Student: The target is the flagellar biosynthesis protein FlgN: MNEFITVIEDLTELFQELIQIEQTKLEAVKKNRITYVEDCMNKEQAAILKLRGLERKRELCQEKLGFEGDTFQVILSKISGEEHIMLKGMFNTLSDHVRLFQEINDSARTMIEINLHKINTAINNSQDGTKKDKKQWGGQL

The starting nanobody is: QLQLVESGGGLVQAGGSMRLSCAASRNIILYVMGWHRQAPGKQRELVAKISISKTDYADSVKGRFTISRDNTKNTVYLQMNSLKVEDTAVYYCAARLLGSGYEYWGQGTQVTVSS

A model of the two together, with the target as the first chain:
């Protein structure tokens, strides 16, 4: 149980970091600070690798506790008393952070796509055939 | 909120191969994505699932089916090899955000394996 609680706390902290990265990225995109956007994307990729590791730890902790493959709601249905109240609060906090990250990430991706479109349109209106080298801008996540 | 659209189904001969696609309307890296199937007169069953951390398969498809995803295209694939008549079913894409209890479903795509 203590190991599982630690993993949920670590996940929550990682998503707080991811939210800050996404907020910074969104502002950098709005201000056309391309190198800042690239820096945020690099930090984001590193945090996503950490997320993969933490998710594997969470799965292993749940297996040890007899919650293999269980969602947070299923886990809560199997636990009662003070432990249920504590875990419910922790799961809700993590779930809220995940949802907030997703929303900011979607906004940042949309803004990046808009800026790439504006750049490509300006190039096409100004010069023929000079749009070839921007294929990496727009990122993955 | 999340929309899922399956494609790639159809008619195939036993022993053949087919690839299903599931296009999502949002970034899927934080979703547990899955393929389920329902044969006539049977209950819907999990076929395969993929998350950021792992993949899992039903025993009946291990070694024949491969789930994968392309996060840049928000798309999940099911590669189905060595198809059997018993694989005939409607195949559904499903998705659940990490930490959520709610699951989104596609409309399904028919796969028919003829002998």
């Amino acid at each position: 149980m203590n190991e599982f609680i630690t993993v949920i706390e670590d996940l929550t902290e990682l998503f707080q970091e991811l939210i800050q990265i996404e907020q910074t990225k969104l502002e950098a995109v709005k201000k056309n600070r391309i190198t800042y956007v690239e820096d945020c994307m690099n930090k984001e990729q590193a945090a996503i690798l950490k997320l993969r590791g933490l998710e594997r730890k969470r799965e292993l902790c749940q297996e040890k506790l007899g919650f293999e493959g269980d969602t947070f709601q299923v886990i809560l249905s199997k636990i009662s008393g003070e432990e249920h109240i504590m875990l419910k609060g922790m799961f809700n906090t993590l779930s809220d952070h995940v949802r907030l990250f997703q929303e900011i990430n979607d906004s940042a991706r949309t803004m990046i796509e808009i800026n790439l479109h504006k750049i490509n349109t300006a190039i096409n209106n100004s010069q023929d055939g000079t749009k070839k080298d921007k294929k990496q801008w727009g990122g993955q996540l | 909120q999340l929309q899922l659209v399956e494609s790639g189904g159809g008619l195939v001969q036993a022993g053949g191969s087919m690839r299903l696609s599931c296009a999502a309307s949002r970034n899927i890296i934080l979703y547990v994505m899955g393929w389920h199937r329902q044969a006539p007169g049977k209950q819907r069953e999990l076929v395969a699932k993929i998350s950021i951390s792992k993949t899992d398969y039903a025993d009946s498809v291990k070694g024949r089916f491969t789930i994968s995803r392309d996060n840049t295209k928000n798309t999940v694939y099911l590669q189905m090899n060595s198809l059997k008549v018993e694989d005939t079913a409607v195949y559904y894409c499903a998705a659940r955000l990490l930490g959520s209890g709610y699951e989104y479903w596609g409309q399904g795509t028919q796969v028919t394996v003829s002998s």

Tutor: All structures and binding changes here are computed predictions, not measurements.

Student: Numbering sequentially along each chain, what about leucine in place of the binder's Arg26 and arginine in place of its Ser53?

Tutor: Arg26 forms salt bridges with target Glu103 and Asp106; Ser53 touches target Glu55 and hydrogen-bonds to Arg56 and Glu59. The mutant is predicted to be very harmful. No reliable pose emerges, so the cause is unclear.

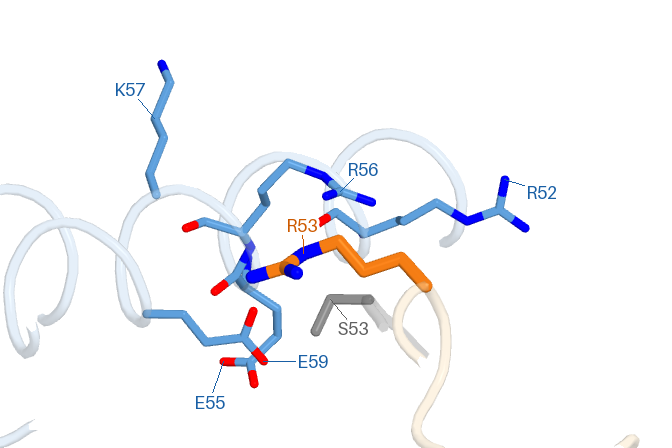
Arginine (orange) in place of Ser53 (gray), overlaid on the earlier pose, with target Glu55, Arg56 and Glu59 (blue). Throughout, dashed lines are the polar contacts of just the one model drawn; the text follows the consensus of the predictions, so the two can differ.

Student: Tyrosine in place of Arg96, with methionine in place of Gly101?

Tutor: Arg96 rests against target Thr71, and Gly101 grazes target Gln73. Predicted affinity decreases. The new side chains meet the same partners, but polar links to target Glu103 and Asn105 disappear elsewhere, which may explain the loss.

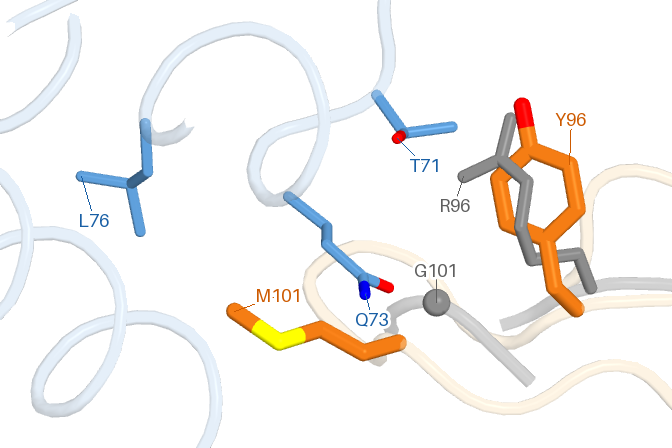
Tyrosine in place of Arg96 and methionine in place of Gly101, with target Thr71 and Gln73.

Student: Glutamine in place of Arg26, with arginine in place of Asn27?

Tutor: Arg26 has its salt bridges; Asn27 touches target Arg109 and hydrogen-bonds to Gln102, Asn105 and Leu141. Predicted affinity increases, making this mutant the incumbent, the design that further swaps build on. Gln26 makes only faint contact, while Arg27 reaches the backbone of target Gly138 and Gln140. Those hydrogen bonds may outweigh repulsion from target Arg109, though neither swap is tested alone.

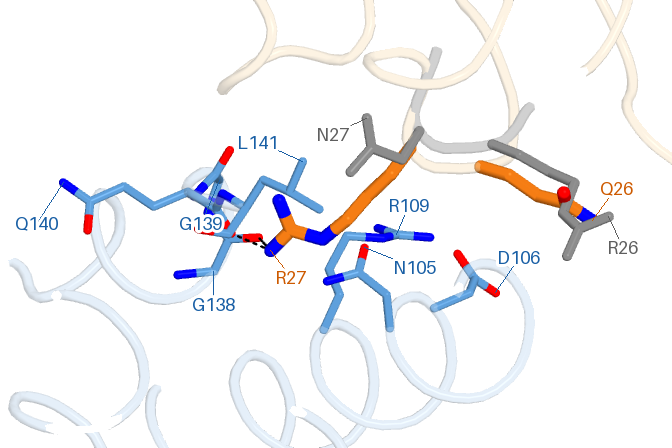
Glutamine in place of Arg26 and arginine in place of Asn27, with target Asp106, Arg109 and Gln140.

Student: Valine in place of Ile52, with asparagine in place of Ser53?

Tutor: Ile52 lies against target Leu51, Arg52 and Glu55, on the helix that binder Ser53 hydrogen-bonds to. The calculation strongly disfavors the pair. It finds no dependable pose, perhaps because the fit to that helix is disturbed.

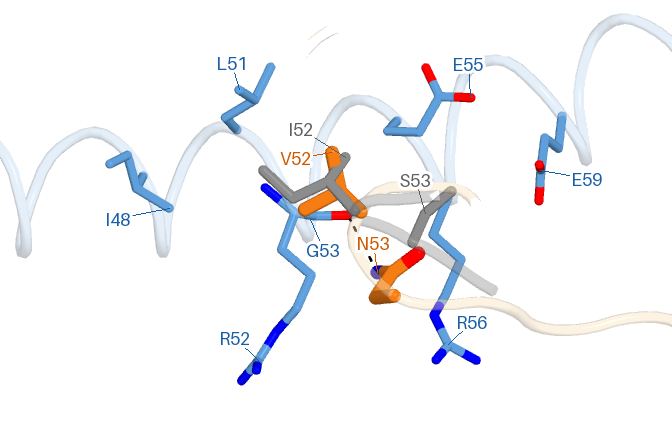
Valine in place of Ile52 and asparagine in place of Ser53, with target Leu51, Arg52 and Glu59.

Student: Tyrosine in place of Arg27, with methionine in place of Leu97?

Tutor: Arg27 holds the target's terminal loop, and Leu97 touches target Val98 and Arg99. The modelled interaction gets much weaker. Met97 meets target Val98 and Gln102, while Tyr27 leans on target Asn105 and Arg109. Lost hydrogen bonds to Asn105 and the loop may contribute.

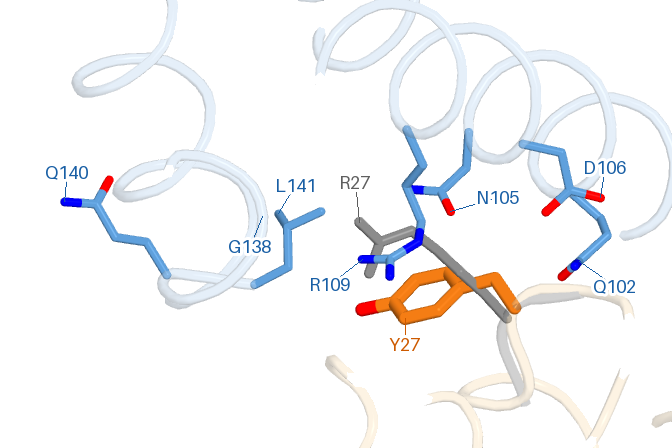
Tyrosine in place of Arg27, with target Gln102, Asn105 and Arg109.

Student: Arginine in place of Ile52, with aspartate in place of Gly99?

Tutor: Ile52 sits by target Leu51 and Arg52, and Gly99's backbone hydrogen-bonds to target Ser95. Predicted affinity is far lower. The binder has no convincing placement; possibly the new charges are hard to accommodate.

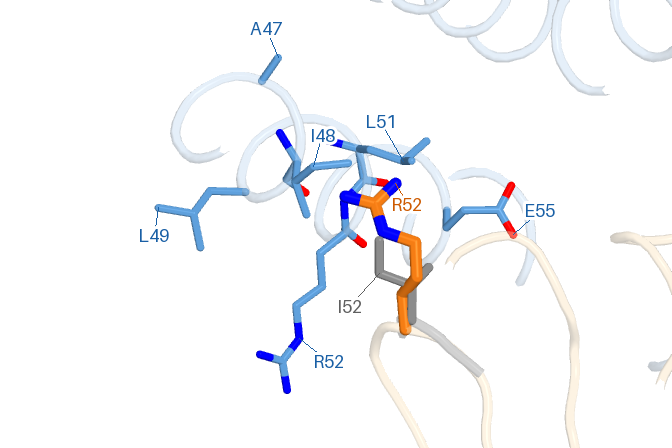
Arginine in place of Ile52, overlaid on the earlier pose, with target Leu51, Arg52 and Glu55.

Student: What does glutamate in place of Arg27 do alone?

Tutor: Arg27 hydrogen-bonds to target Gln102, Asn105 and the terminal loop, beside the like-charged Arg109. The swap is predicted to be very harmful. Glu27 gains a salt bridge with target Arg109, but that apparently cannot repay the loss of all those hydrogen bonds.

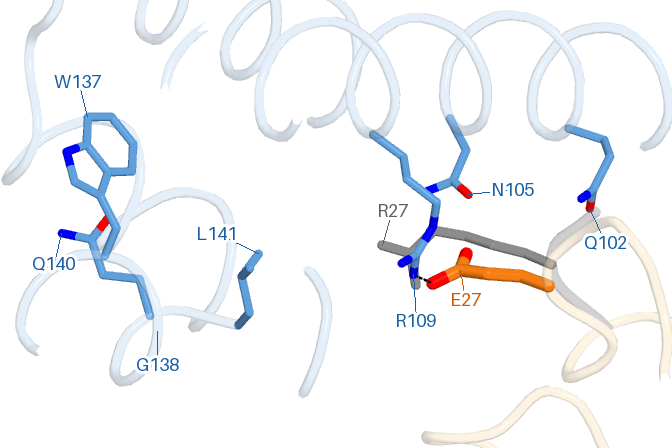
Glutamate in place of Arg27, with target Gln102, Asn105 and Arg109.

Student: Tryptophan in place of Leu30, with histidine in place of Lys54?

Tutor: Leu30 nestles against target Phe15 and Phe101, and Lys54 touches target Glu59. Predicted affinity decreases sharply. There is no trustworthy pose to inspect, though tryptophan may be too bulky for that hydrophobic patch.

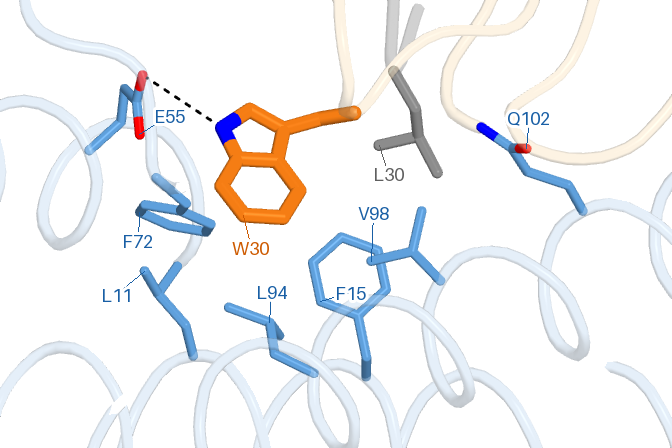
Tryptophan in place of Leu30, with target Phe15, Val98 and Gln102.

Student: Phenylalanine in place of Gln26, with valine in place of Leu98?

Tutor: Gln26 brushes target Gln102, Asp106 and Arg109, while Leu98 rests on target Glu55. The mutant is strongly disfavored by the calculation. Its placement is too uncertain for contacts to explain why.

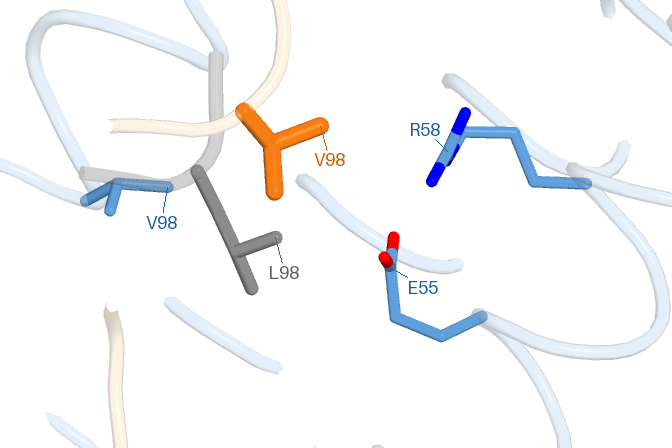
Valine in place of Leu98, overlaid on the earlier pose, with target Glu55 and Arg58.

Student: And threonine in place of Ser100?

Tutor: Ser100 has no lasting contact with the target. The modelled interaction gets much weaker. Thr100 skims target Thr71, while links to target Ser95, Gln140 and Leu141 are lost elsewhere and others form. Branching may shift the binder's loop, but the local contacts don't explain so large an effect.

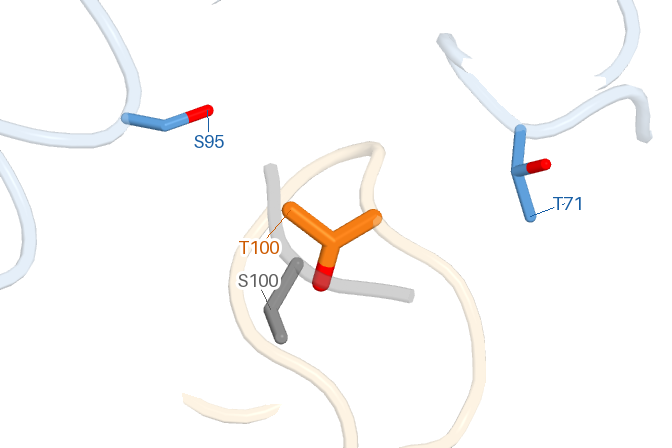
Threonine in place of Ser100, with target Thr71 and Ser95.

Student: Glutamine in place of Ile52?

Tutor: Besides its side-chain packing, Ile52 hydrogen-bonds through its backbone to target Arg52. Predicted affinity is much lower. No pose is convincing; a polar amide probably suits target Leu51 and the carbon stems of Arg52 and Glu55 poorly.

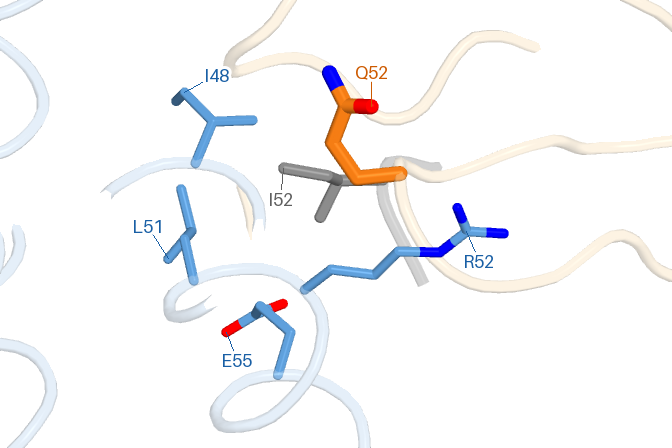
Glutamine in place of Ile52, overlaid on the earlier pose, with target Leu51, Arg52 and Glu55.

Student: Tryptophan in place of Ile52?

Tutor: Isoleucine covers that same patch with a compact side chain. The calculation heavily disfavors tryptophan. The pose is again unresolved, suggesting that hydrophobic character is not enough without a matching shape.

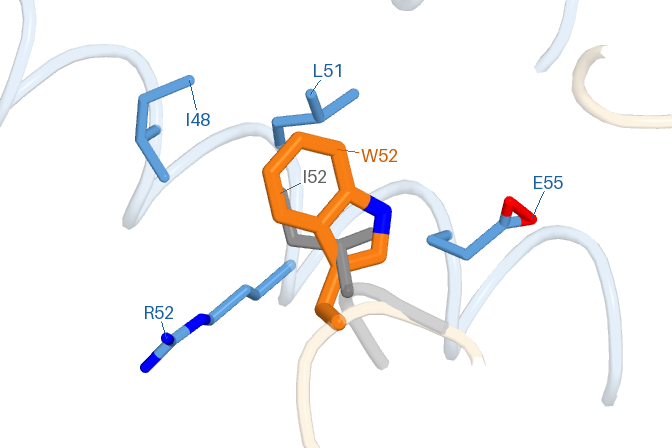
Tryptophan in place of Ile52, with target Ile48, Leu51 and Arg52.

Student: Valine in place of Ile52, by itself?

Tutor: Ile52 meets the helix around target Leu51 with just one more carbon than valine has. The swap is predicted to be very harmful. No reliable pose remains even with binder Ser53 intact, so isoleucine's reach seems to matter too.

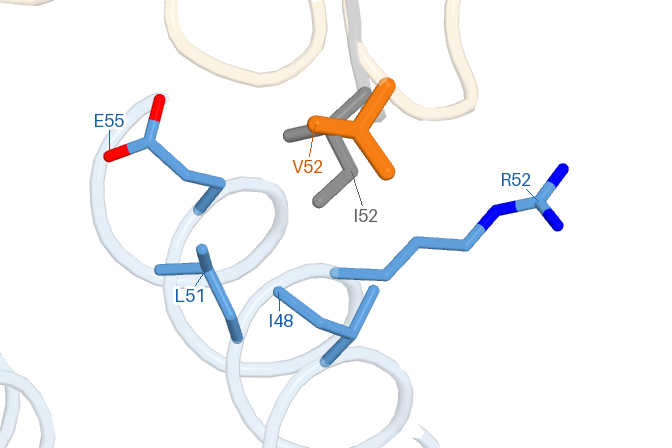
Valine in place of Ile52, overlaid on the earlier pose, with target Leu51, Arg52 and Glu55.

Student: Glutamine in place of Ser53, with aspartate in place of Leu98?

Tutor: Both old residues touch target Glu55. Predicted affinity decreases greatly. The binder adopts a different pose, with Gln53 on target Leu100 and Asp98 near the like-charged target Asp96. Repulsion between aspartate and target Glu55 may discourage the original pose.

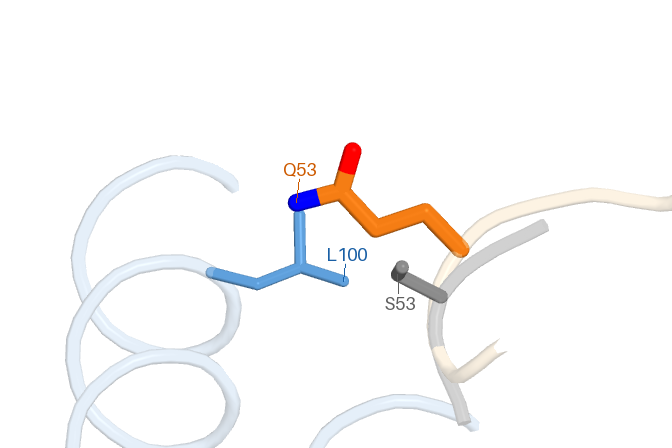
Glutamine in place of Ser53, with the old binder overlaid on the new pose, beside target Leu100.

Student: Leucine in place of Arg27, with threonine in place of Ser53?

Tutor: Arg27 hydrogen-bonds to target Asn105 and the terminal loop, Ser53 to target Arg56 and Glu59. The modelled interaction gets far weaker. Leu27 touches target Phe101 and Leu141, and Thr53 keeps the Glu59 bond but loses the one to Arg56. The added packing probably fails to replace the lost polar contacts.

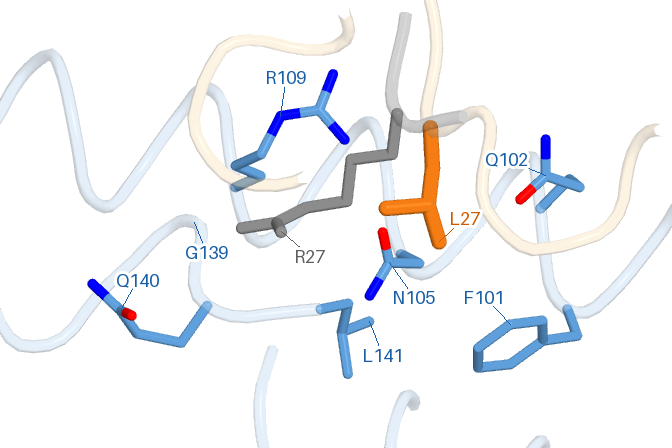
Leucine in place of Arg27, with target Phe101, Gln102 and Leu141.

Student: Phenylalanine in place of Tyr31, with valine in place of Leu97?

Tutor: Tyr31 grazes target Gln102, and Leu97 lies on target Val98 and Arg99. Predicted affinity is far lower. Without a dependable pose, the missing hydroxyl and the shorter side chain both remain possible causes.

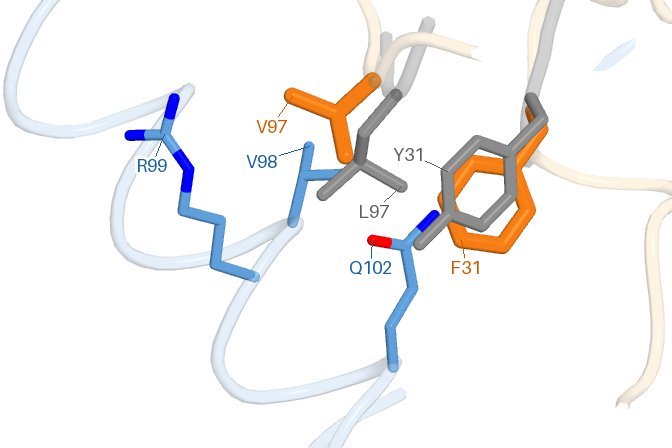
Phenylalanine in place of Tyr31 and valine in place of Leu97, with target Val98, Arg99 and Gln102.

Student: Histidine in place of Gly99?

Tutor: Gly99 offers only its backbone hydrogen bond to target Ser95. The swap is predicted to be helpful, and this mutant becomes the incumbent. His99 gives up that bond but fits against target Glu55, Arg58, Phe72 and Leu94, hydrogen-bonding to Glu55, Arg58 and, backbone to backbone, Phe72. Its polar ring likely fills an unused, partly hydrophobic space, outweighing binder Ser53's lost bond to target Arg56.

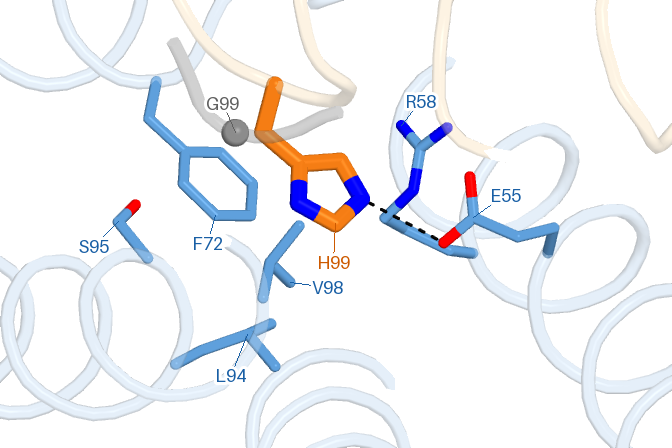
Histidine in place of Gly99, with target Glu55, Arg58, Phe72 and Leu94.

Student: Asparagine in place of Arg27, with aspartate in place of Gly101?

Tutor: In the incumbent, Arg27 lies against target Arg109 and its backbone bonds to target Gln102 and Asp106; Gly101 skims target Thr71. The modelled interaction gets stronger, and both swaps are kept. Asn27 retains the Gln102 bond, and Asp101 rests on target Gln73. Binder His99 trades hydrogen bonds to target Arg58 and Phe72 for one to Ser95. Relief of repulsion from Arg109 or the new packing could be responsible.

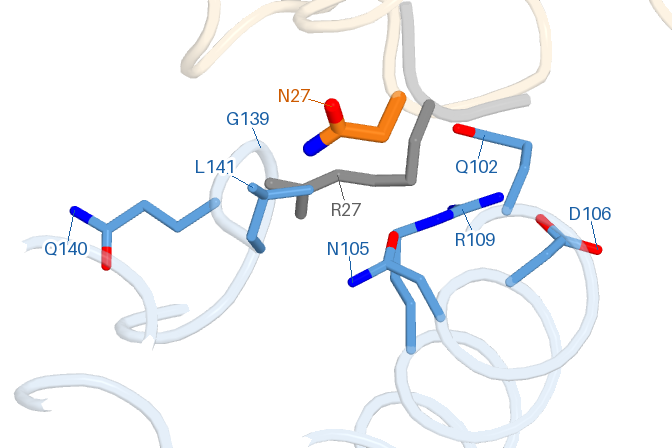
Asparagine in place of Arg27, with target Gln102, Asp106 and Arg109.

Student: Which design ranks highest overall?

Tutor: That one, which differs from the start by Gln26, His99 and Asp101. Its interface is confidently modelled, and its predicted affinity is far higher than the start's: QLQLVESGGGLVQAGGSMRLSCAASQNIILYVMGWHRQAPGKQRELVAKISISKTDYADSVKGRFTISRDNTKNTVYLQMNSLKVEDTAVYYCAARLLHSDYEYWGQGTQVTVSS

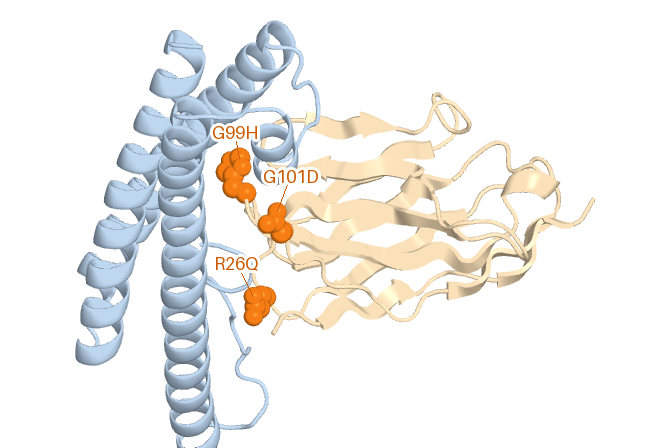
The final complex, with the target pale blue, the binder pale orange and side chains that differ from the start as orange spheres.

Student: What does FlgN want from a binder?

Tutor: The predictions favor isoleucine at binder position 52, against the helix bearing target Leu51, and histidine at 99, between charged and hydrophobic target residues. Position 27 suits a hydrogen-bonding asparagine or arginine. The favored designs also keep Leu30 on the target's phenylalanines, Leu97 on target Val98, Leu98 on target Glu55, and the small, polar Ser53 by target Glu59. Evidence for these, as for Gln26 and Asp101, comes only from paired swaps. The predictions argue against smaller, bulkier or polar residues at 52, glutamate at 27 and threonine at 100.